How can a small protein grip a surface where acidic side chains lie among oily ones? Covering the oily groups can favor binding, but covering a carboxylate costs it its water, and something must make up for that. This is the problem posed by a site on a bacterial DUF4375 domain-containing protein.

Target sequence: MGFMRDIEILWDDLLEAFENPETALAYFLDRETGDIFAVPSDFDDDDFWREMEESEDRFLRIPGFDYDQERLLLHEFIRGLDNASLKGMLLRSFEGKKPYGRLDEILSFYPEEFDRYMAMKEELISDRARRWLEENDLFGAEEEDF

Starting 75-residue minibinder: PLSEEDREMIRFVRSEAEAFLREEGASDFELHFARLNGPSGRVFPLLKRRGRNSSISIRSVALAIIPILRRFRRR

The two are predicted to dock like this:
Amino acid sequence: MGFMRDIEILWDDLLEAFENPETALAYFLDRETGDIFAVPSDFDDDDFWREMEESEDRFLRIPGFDYDQERLLLHEFIRGLDNASLKGMLLRSFEGKKPYGRLDEILSFYPEEFDRYMAMKEELISDRARRWLEENDLFGAEEEDF
Amino acid sequence: PLSEEDREMIRFVRSEAEAFLREEGASDFELHFARLNGPSGRVFPLLKRRGRNSSISIRSVALAIIPILRRFRRR
Repeated sequence: MGFMRDIEILWDDLLEAFENPETALAYFLDRETGDIFAVPSDFDDDDFWREMEESEDRFLRIPGFDYDQERLLLHEFIRGLDNASLKGMLLRSFEGKKPYGRLDEILSFYPEEFDRYMAMKEELISDRARRWLEENDLFGAEEEDF
Repeated sequence: PLSEEDREMIRFVRSEAEAFLREEGASDFELHFARLNGPSGRVFPLLKRRGRNSSISIRSVALAIIPILRRFRRR
């Protein structure tokens, strides 16, 4: 009987949580079961949010891919671009800190570069998820059998 | 022990949400009701994935449930 926190976390659900743009939903991991669920960030139930804060050792908030994360990814993507025209266009388009809507519109005309951006995003998100699991001792520290 | 309000919430949300999940073919999700902070805490609806046969995401299911909860709370 696995009473020593033998939990199963579905990788695809964890990646979904780390891809969350943090505009509508908050994702949580139930540390006791490995289940992942989401709640609207504007859920107007104060009792719910208070109880979640009081249960932080059980319900871990999963950090998503917010504006700061996307901005860092974008700067790295632009720095690595070989297409000087696209690079210049993206730099001009994002000087005003309004990158998100224009990025998808611009990259839709550059499918190979769009694929590279998405691959970089996927790798970054996967790396963050693995580190988060390690930082919270979810890869086996609760099993005690490394 | 569930309060009458908790029982009414469970009935309402289960009826509306399970119909949605069935219609969308999202049988991979289970609607769960749990007390988050000990036995005296309030009961809340949680959606948990149990299978991988559906293309429906946690995001999609969560966003569908919110209007149901808001309708219950406005009654």

All structures and outcomes here reflect how a predictive model sees the interface, and none comes from an experiment. Each variant is built on and compared with the template, the best design so far. The first template is the starting design, which the model cannot place on the target with confidence. Residues belong to the binder unless marked as the target's.

Q: What does R42M+F44M do, putting methionine into a loop and into the second strand?

A: The prediction is essentially unchanged. The binder gives up a positive charge and an aromatic ring for flexible, nonpolar chains, but has no reliable placement before or after, so there are no contacts to compare. The template stays.

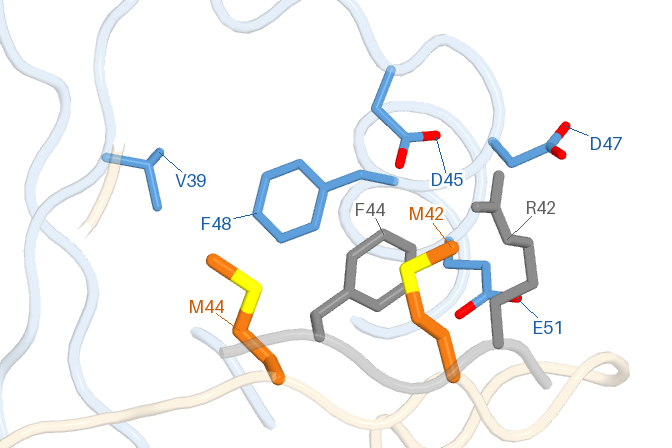
R42M+F44M near target D47, F48 and E51, with old side chains gray, new ones orange and target residues blue, as in all the close-ups. Throughout, dashed lines are the polar contacts of just the one model drawn; the text follows the consensus of the predictions, so the two can differ.

Q: How does L36K+F44I+R73K fare, altering a loop, the second strand and the third helix?

A: It comes out behind in the prediction. Position 36 gains a charge, 44 loses its ring and 73 stays positive. With neither design settling on the target, the cause cannot be traced, and the changes are dropped.

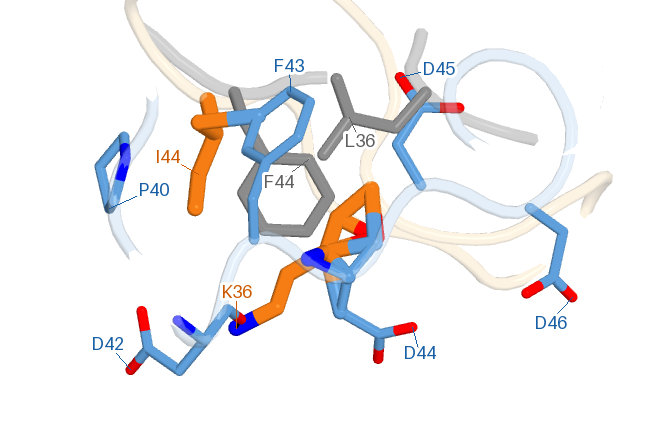
L36K+F44I+R73K, shown at positions 36 and 44 near target P40, F43 and D44, with the old binder overlaid on the new pose.

Q: What follows from F44Y+K48R, both in the second strand?

A: The calculation favors this variant, and it becomes the template. The binder now takes a definite position. Y44 lies against target F48 and hydrogen-bonds to that residue's backbone, while R48 rests on target D35 and forms a salt bridge with it. Tyrosine offers a ring with a polar tip, and arginine a broad charged group suited to carboxylates. This comparison alone cannot divide the credit.

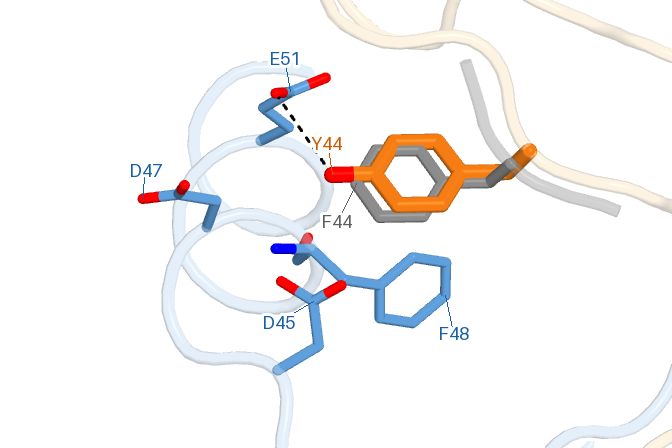
F44Y from F44Y+K48R, beside target D47, F48 and E51.

Q: Can histidine stand in for that arginine, as R48H?

A: R48H is disfavored by the calculation. H48 still touches target D35, but a hydrogen bond replaces the salt bridge. Elsewhere, R42 loses its salt bridge to target D47, while Y44 gains contact with target F43. Histidine is shorter and mostly neutral, so it is probably a poorer partner for the aspartate. R48 stays.

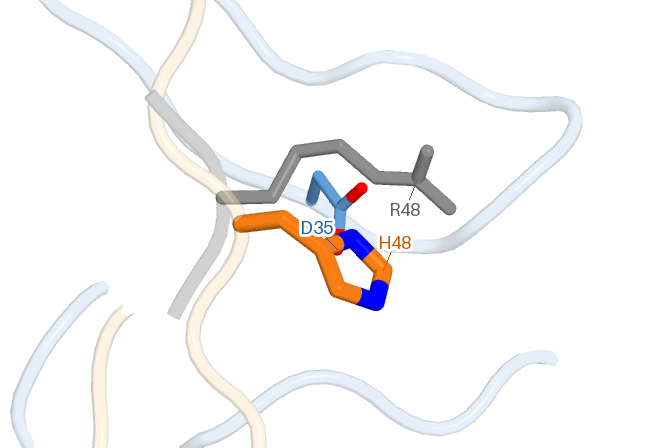
R48H next to target D35.

Q: What happens with Y44I, a branched aliphatic side chain in the second strand?

A: It comes out behind in the prediction. I44 still meets target F48 but cannot make tyrosine's hydrogen bond to its backbone. A new bond from the backbone of N37 to target S55 does not compensate. Either the ring or the hydroxyl could be what is missed, and Y44 is kept.

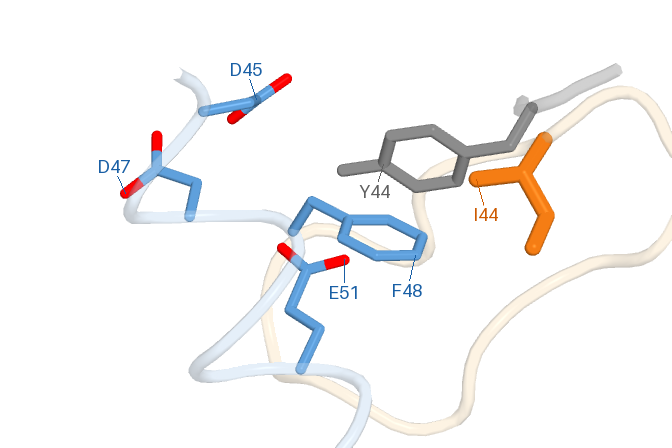
Y44I with target D47, F48 and E51.

Q: And Y44F, which removes only the hydroxyl?

A: The calculation finds little difference, so the template stands. F44 lies against target F48 without the hydrogen bond. Elsewhere, L63 gains contact with target L25 and A62 leaves target A38. Taken with Y44I, this suggests that the ring matters more than the hydroxyl. Since this variant is simply the starting design plus K48R, it also points to arginine as the main source of the earlier gain.

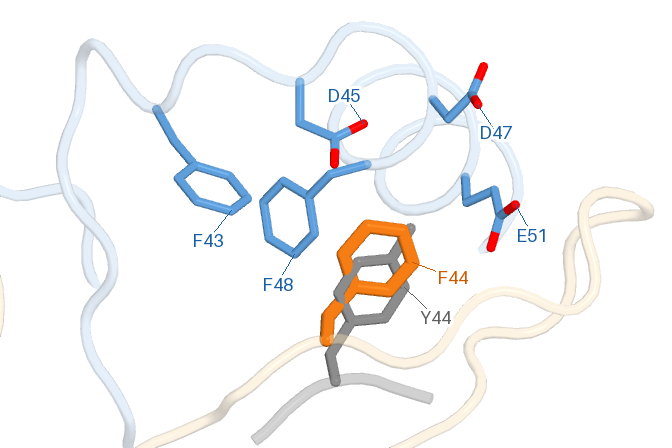
Y44F among target F43, D47, F48 and E51.

Q: What does R48H+I66V+L69G do, with changes in the second strand and third helix?

A: It falls far behind in the prediction and is discarded. The model can no longer place the binder reliably. In the template, R48 pairs with target D35, I66 covers target P40 and L69 meets target F43. R48H alone cost less, so shrinking the helix side chains probably adds to the damage. Glycine may also loosen the helix itself.

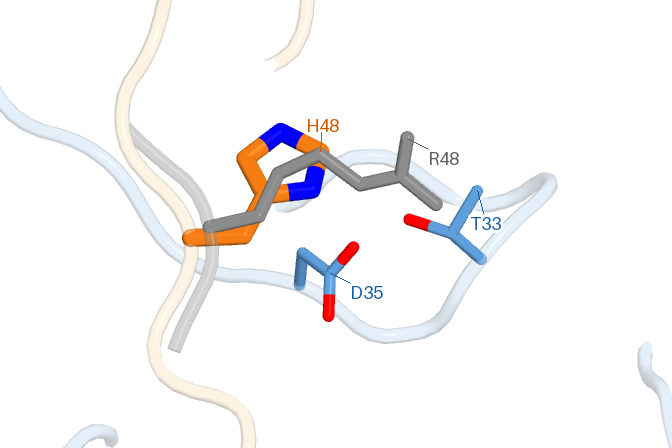
R48H from R48H+I66V+L69G, near target T33 and D35.

Q: How about L47F+I58H, placing rings in the second strand and third helix?

A: The calculation disfavors the pair, and the template is unchanged. L47 only grazes target I36 and F37, but I58 nestles among those residues and target D13, E16 and Y27. The variant has no dependable pose. A polar ring may fit poorly in isoleucine's place, though crowding by F47 is also possible.

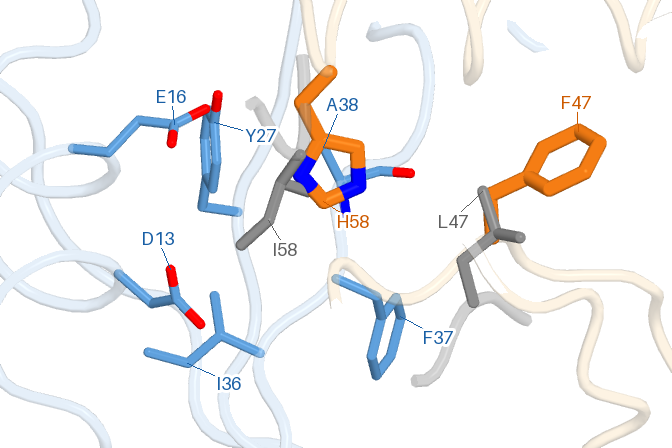
L47F+I58H with target E16, Y27, I36 and F37.

Q: What results from I58R+R59F, which shifts a positive charge one place along the third helix?

A: This variant is strongly disfavored by the calculation and is set aside. The template's I58 contacts and R59's contact with target L25 give way to an uncertain placement. Although target D13 and E16 are close, arginine at 58 would also face the hydrophobic target I36 and F37. That may be costly, but its effect cannot be separated from that of R59F.

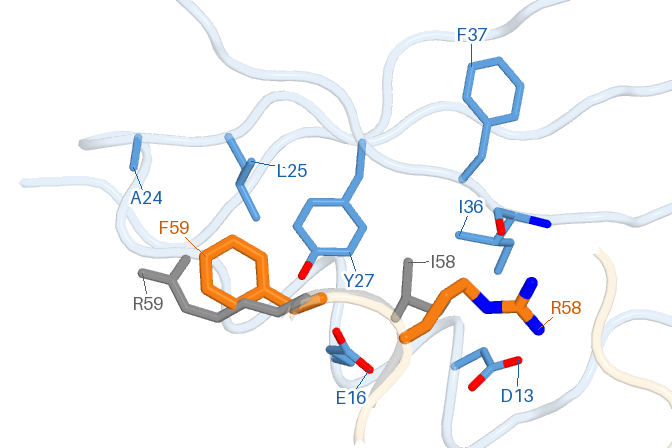
I58R+R59F overlaid on the template's pose, near target D13, E16, L25 and F37.

Q: What about L47P+I58L+R59K, a proline in the second strand with two conservative helix changes?

A: It comes out far behind in the prediction and is not kept. Again the binder finds no settled position. I58L and R59K preserve the chemistry facing target F37 and L25, though not the shape. Proline lacks a backbone NH and tends to disrupt strands, making L47P a plausible but unproven culprit.

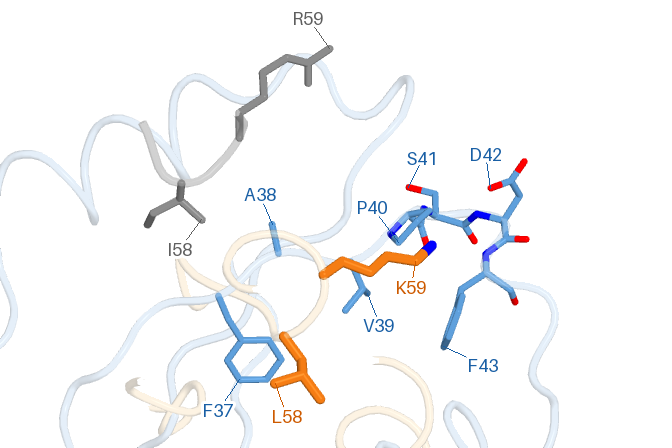
Positions 58 and 59 of L47P+I58L+R59K, overlaid on the template's pose near target F37, A38 and P40.

Q: How does L36Y+R70E compare, enlarging a loop residue and reversing a charge in the third helix?

A: The prediction puts it behind the template, which stays. L36 sits among target F48, E51, M52 and F59, with its backbone bonded to target S55. Y36 loses the M52 contact and that bond. R70 brushes target P40 and D42, whereas E70 brushes only P40. Poorer fit at 36 and repulsion between E70 and the acidic target loop could both contribute.

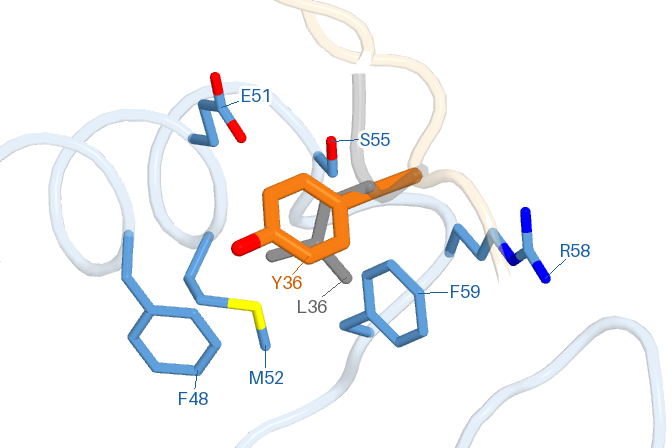
L36Y from L36Y+R70E, among target F48, M52, S55 and F59.

Q: What does the calculation make of L36Q+I58V, in the loop and third helix?

A: It strongly disfavors the variant, so neither change is carried forward. No reliable pose remains. Glutamine brings a polar amide to where leucine meets target F48, M52 and F59, and valine offers less surface toward target I36 and F37. Weakening two hydrophobic contacts together is a reasonable explanation, with the share of each unknown.

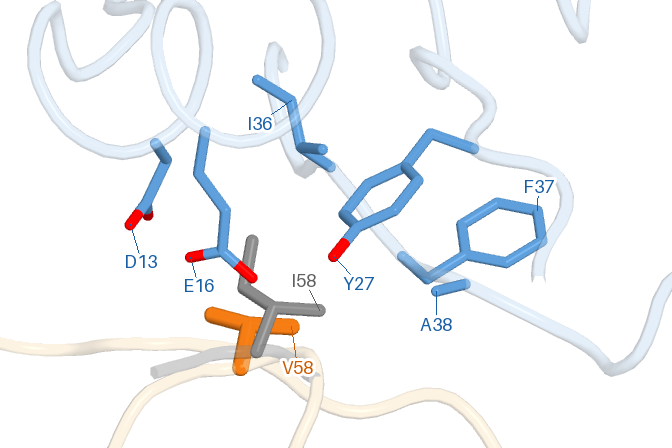
I58V from L36Q+I58V, overlaid on the template's pose near target Y27, I36 and F37.

Q: What is the effect of L36G+L46A+L69Y, replacing leucines in the loop, second strand and third helix?

A: The variant comes out behind in the prediction and is dropped. Its placement is uncertain. G36 has no side chain to offer target F48, M52 and F59, A46 has less reach toward target F37, and Y69 brings more bulk to where leucine meets target F43. Lost hydrophobic packing is a likely cause, but no single change can be blamed.

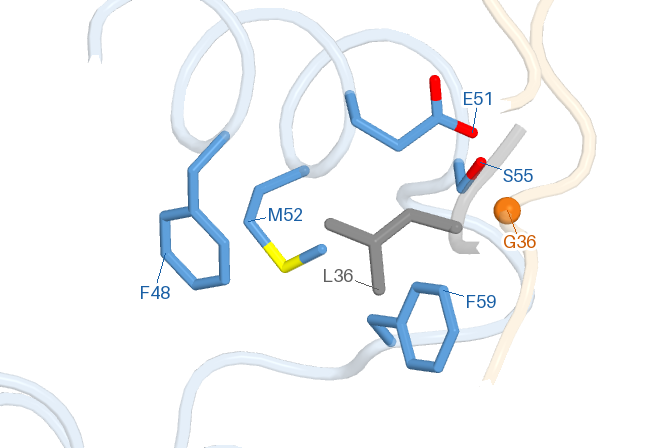
L36G from L36G+L46A+L69Y, beside target F48, M52 and F59.

Q: What does S55D+R59E+L63Y do, adding two acids and a tyrosine in and just before the third helix?

A: It comes out far ahead in the prediction and becomes the template. L63 hardly reached target L25, but Y63 lies against target A24, P40 and D42, hydrogen-bonding to the A24 backbone and to D42. E59 loses the backbone bond that R59 made to target E16, and touches target A24 as well as L25. Position 55 has no lasting contact either way.

The binder also shifts. L47 forms a backbone-to-backbone hydrogen bond with target A38, as paired strands do, R48 reaches target F37, and R49 moves its salt bridge from target D13 to E16. Tyrosine's mix of packing and hydrogen bonding is an appealing explanation, but the gain belongs to the three changes together.

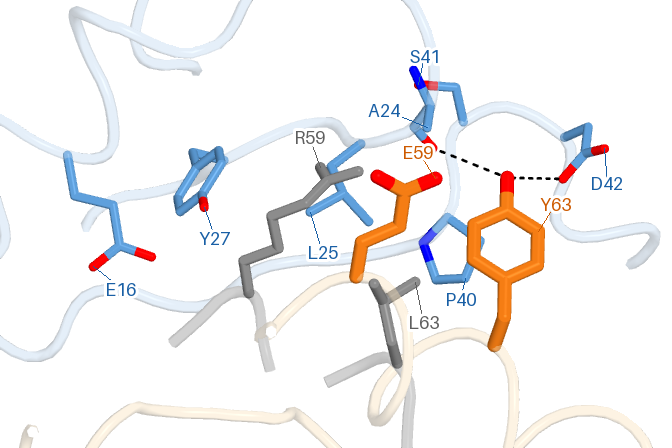
L63Y and R59E from S55D+R59E+L63Y, with target A24, L25, P40 and D42.

Q: What happens with L36F, a larger hydrophobic side chain in the loop?

A: The calculation strongly disfavors it, and leucine stays. F36 touches the same target F48, E51, M52 and F59, but its backbone bond to target S55 is gone. N37 loses its contacts with target E51 and E54, while S40 gains a hydrogen bond to target E51. These differences do not fully explain so large a drop. The rigid ring may fit less well than leucine and displace the loop.

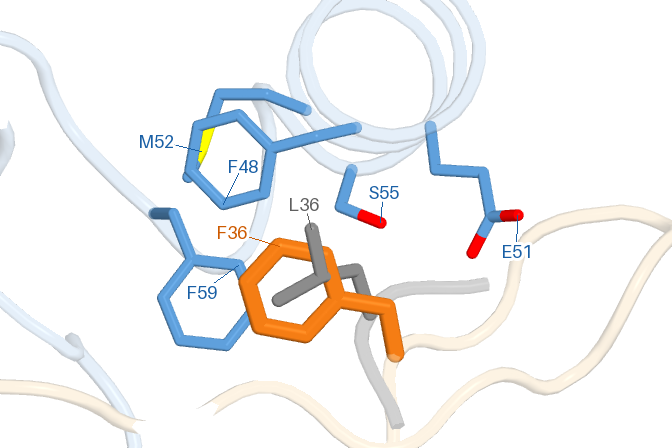
L36F among target F48, M52, S55 and F59.

Q: What about I66V alone, trimming one carbon from a side chain in the third helix?

A: It draws level in the prediction, so the template keeps I66. Valine still covers target P40 but no longer reaches target F43, a contact that seems dispensable here. This hints that I66V was not the main trouble in R48H+I66V+L69G, although the template has since changed.

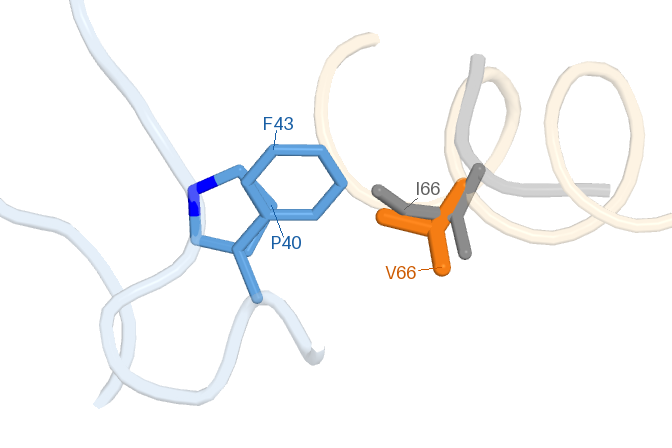
I66V beside target P40 and F43.

Q: Does E23R, a charge reversal in the second helix, make a difference?

A: The calculation has no clear preference, and E23 stays. Neither side chain makes a persistent contact with the target. Extra positive charge away from the interface appears to do little, even against so acidic a protein.

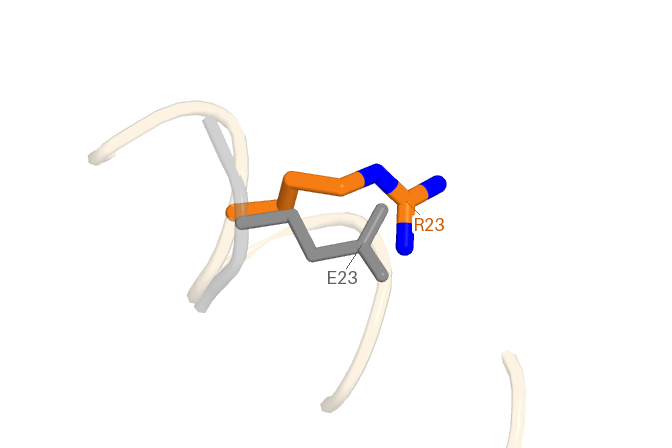
E23R, with no target residue near enough to be drawn.

Q: How does H32V fare, in the first strand?

A: It is favored by the calculation and becomes the template. H32 had no stable contact, whereas V32 rests against target F37. Valine suits both a strand and an aromatic neighbor, which may explain the gain. The nearby loop also adjusts: N37 leaves target E51 and E54 and takes over the backbone bond to target S55 from L36, while S40 bonds to target E51.

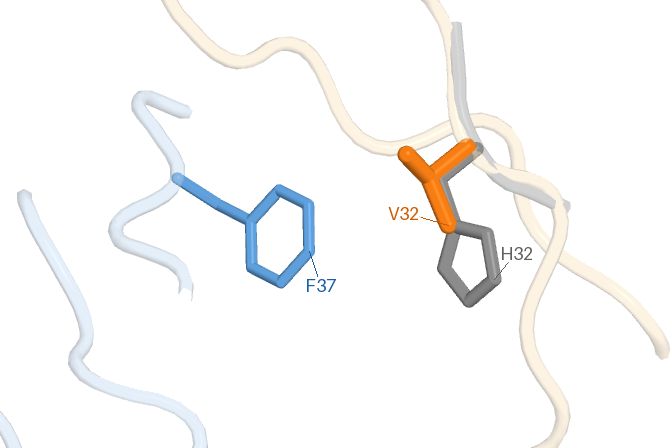
H32V next to target F37.

The best design overall carries H32V+F44Y+K48R+S55D+R59E+L63Y. It comes out far ahead of the starting design in the prediction, with a confidently modelled interface.

Final sequence: PLSEEDREMIRFVRSEAEAFLREEGASDFELVFARLNGPSGRVYPLLRRRGRNSDISIESVAYAIIPILRRFRRR

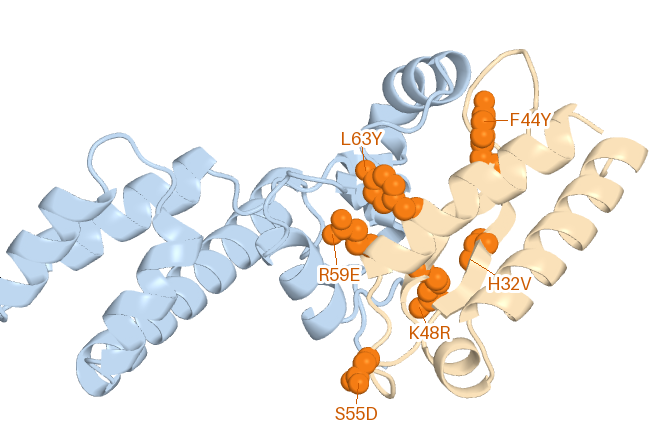
The final complex, with the target pale blue, the binder pale orange and side chains that differ from the start as orange spheres.

The predictions favor a binder that covers this target's hydrophobic residues with well-fitted side chains and meets the surrounding acids with arginines. Leucine is preferred at 36, against target F48, M52 and F59. Position 44 wants an aromatic ring on target F48, with the hydroxyl apparently optional. V32 and L46 cover target F37, and the backbone at 47 pairs with target A38. In the third helix, the favored design has I58 on target A38, E59 by target A24 and L25, and Y63 bonding to target A24 and D42. I66 and L69 cover target P40 and F43, with valine tolerated at 66.

Among the charges, R48 on target D35 has the most direct support. The final model also pairs R42 with target D47, R49 with target E16, R52 with target D13 and E16, R70 with target D44 and R73 with target D45, though none of these is tested alone.

The calculation argues against phenylalanine at 36, isoleucine at 44 and histidine at 48. Every other replacement of L36, and every replacement of L46, L47, I58 or L69, occurs in a disfavored combination, which calls for caution without proving individual blame. Positive charge seems most useful where it can reach a particular target carboxylate.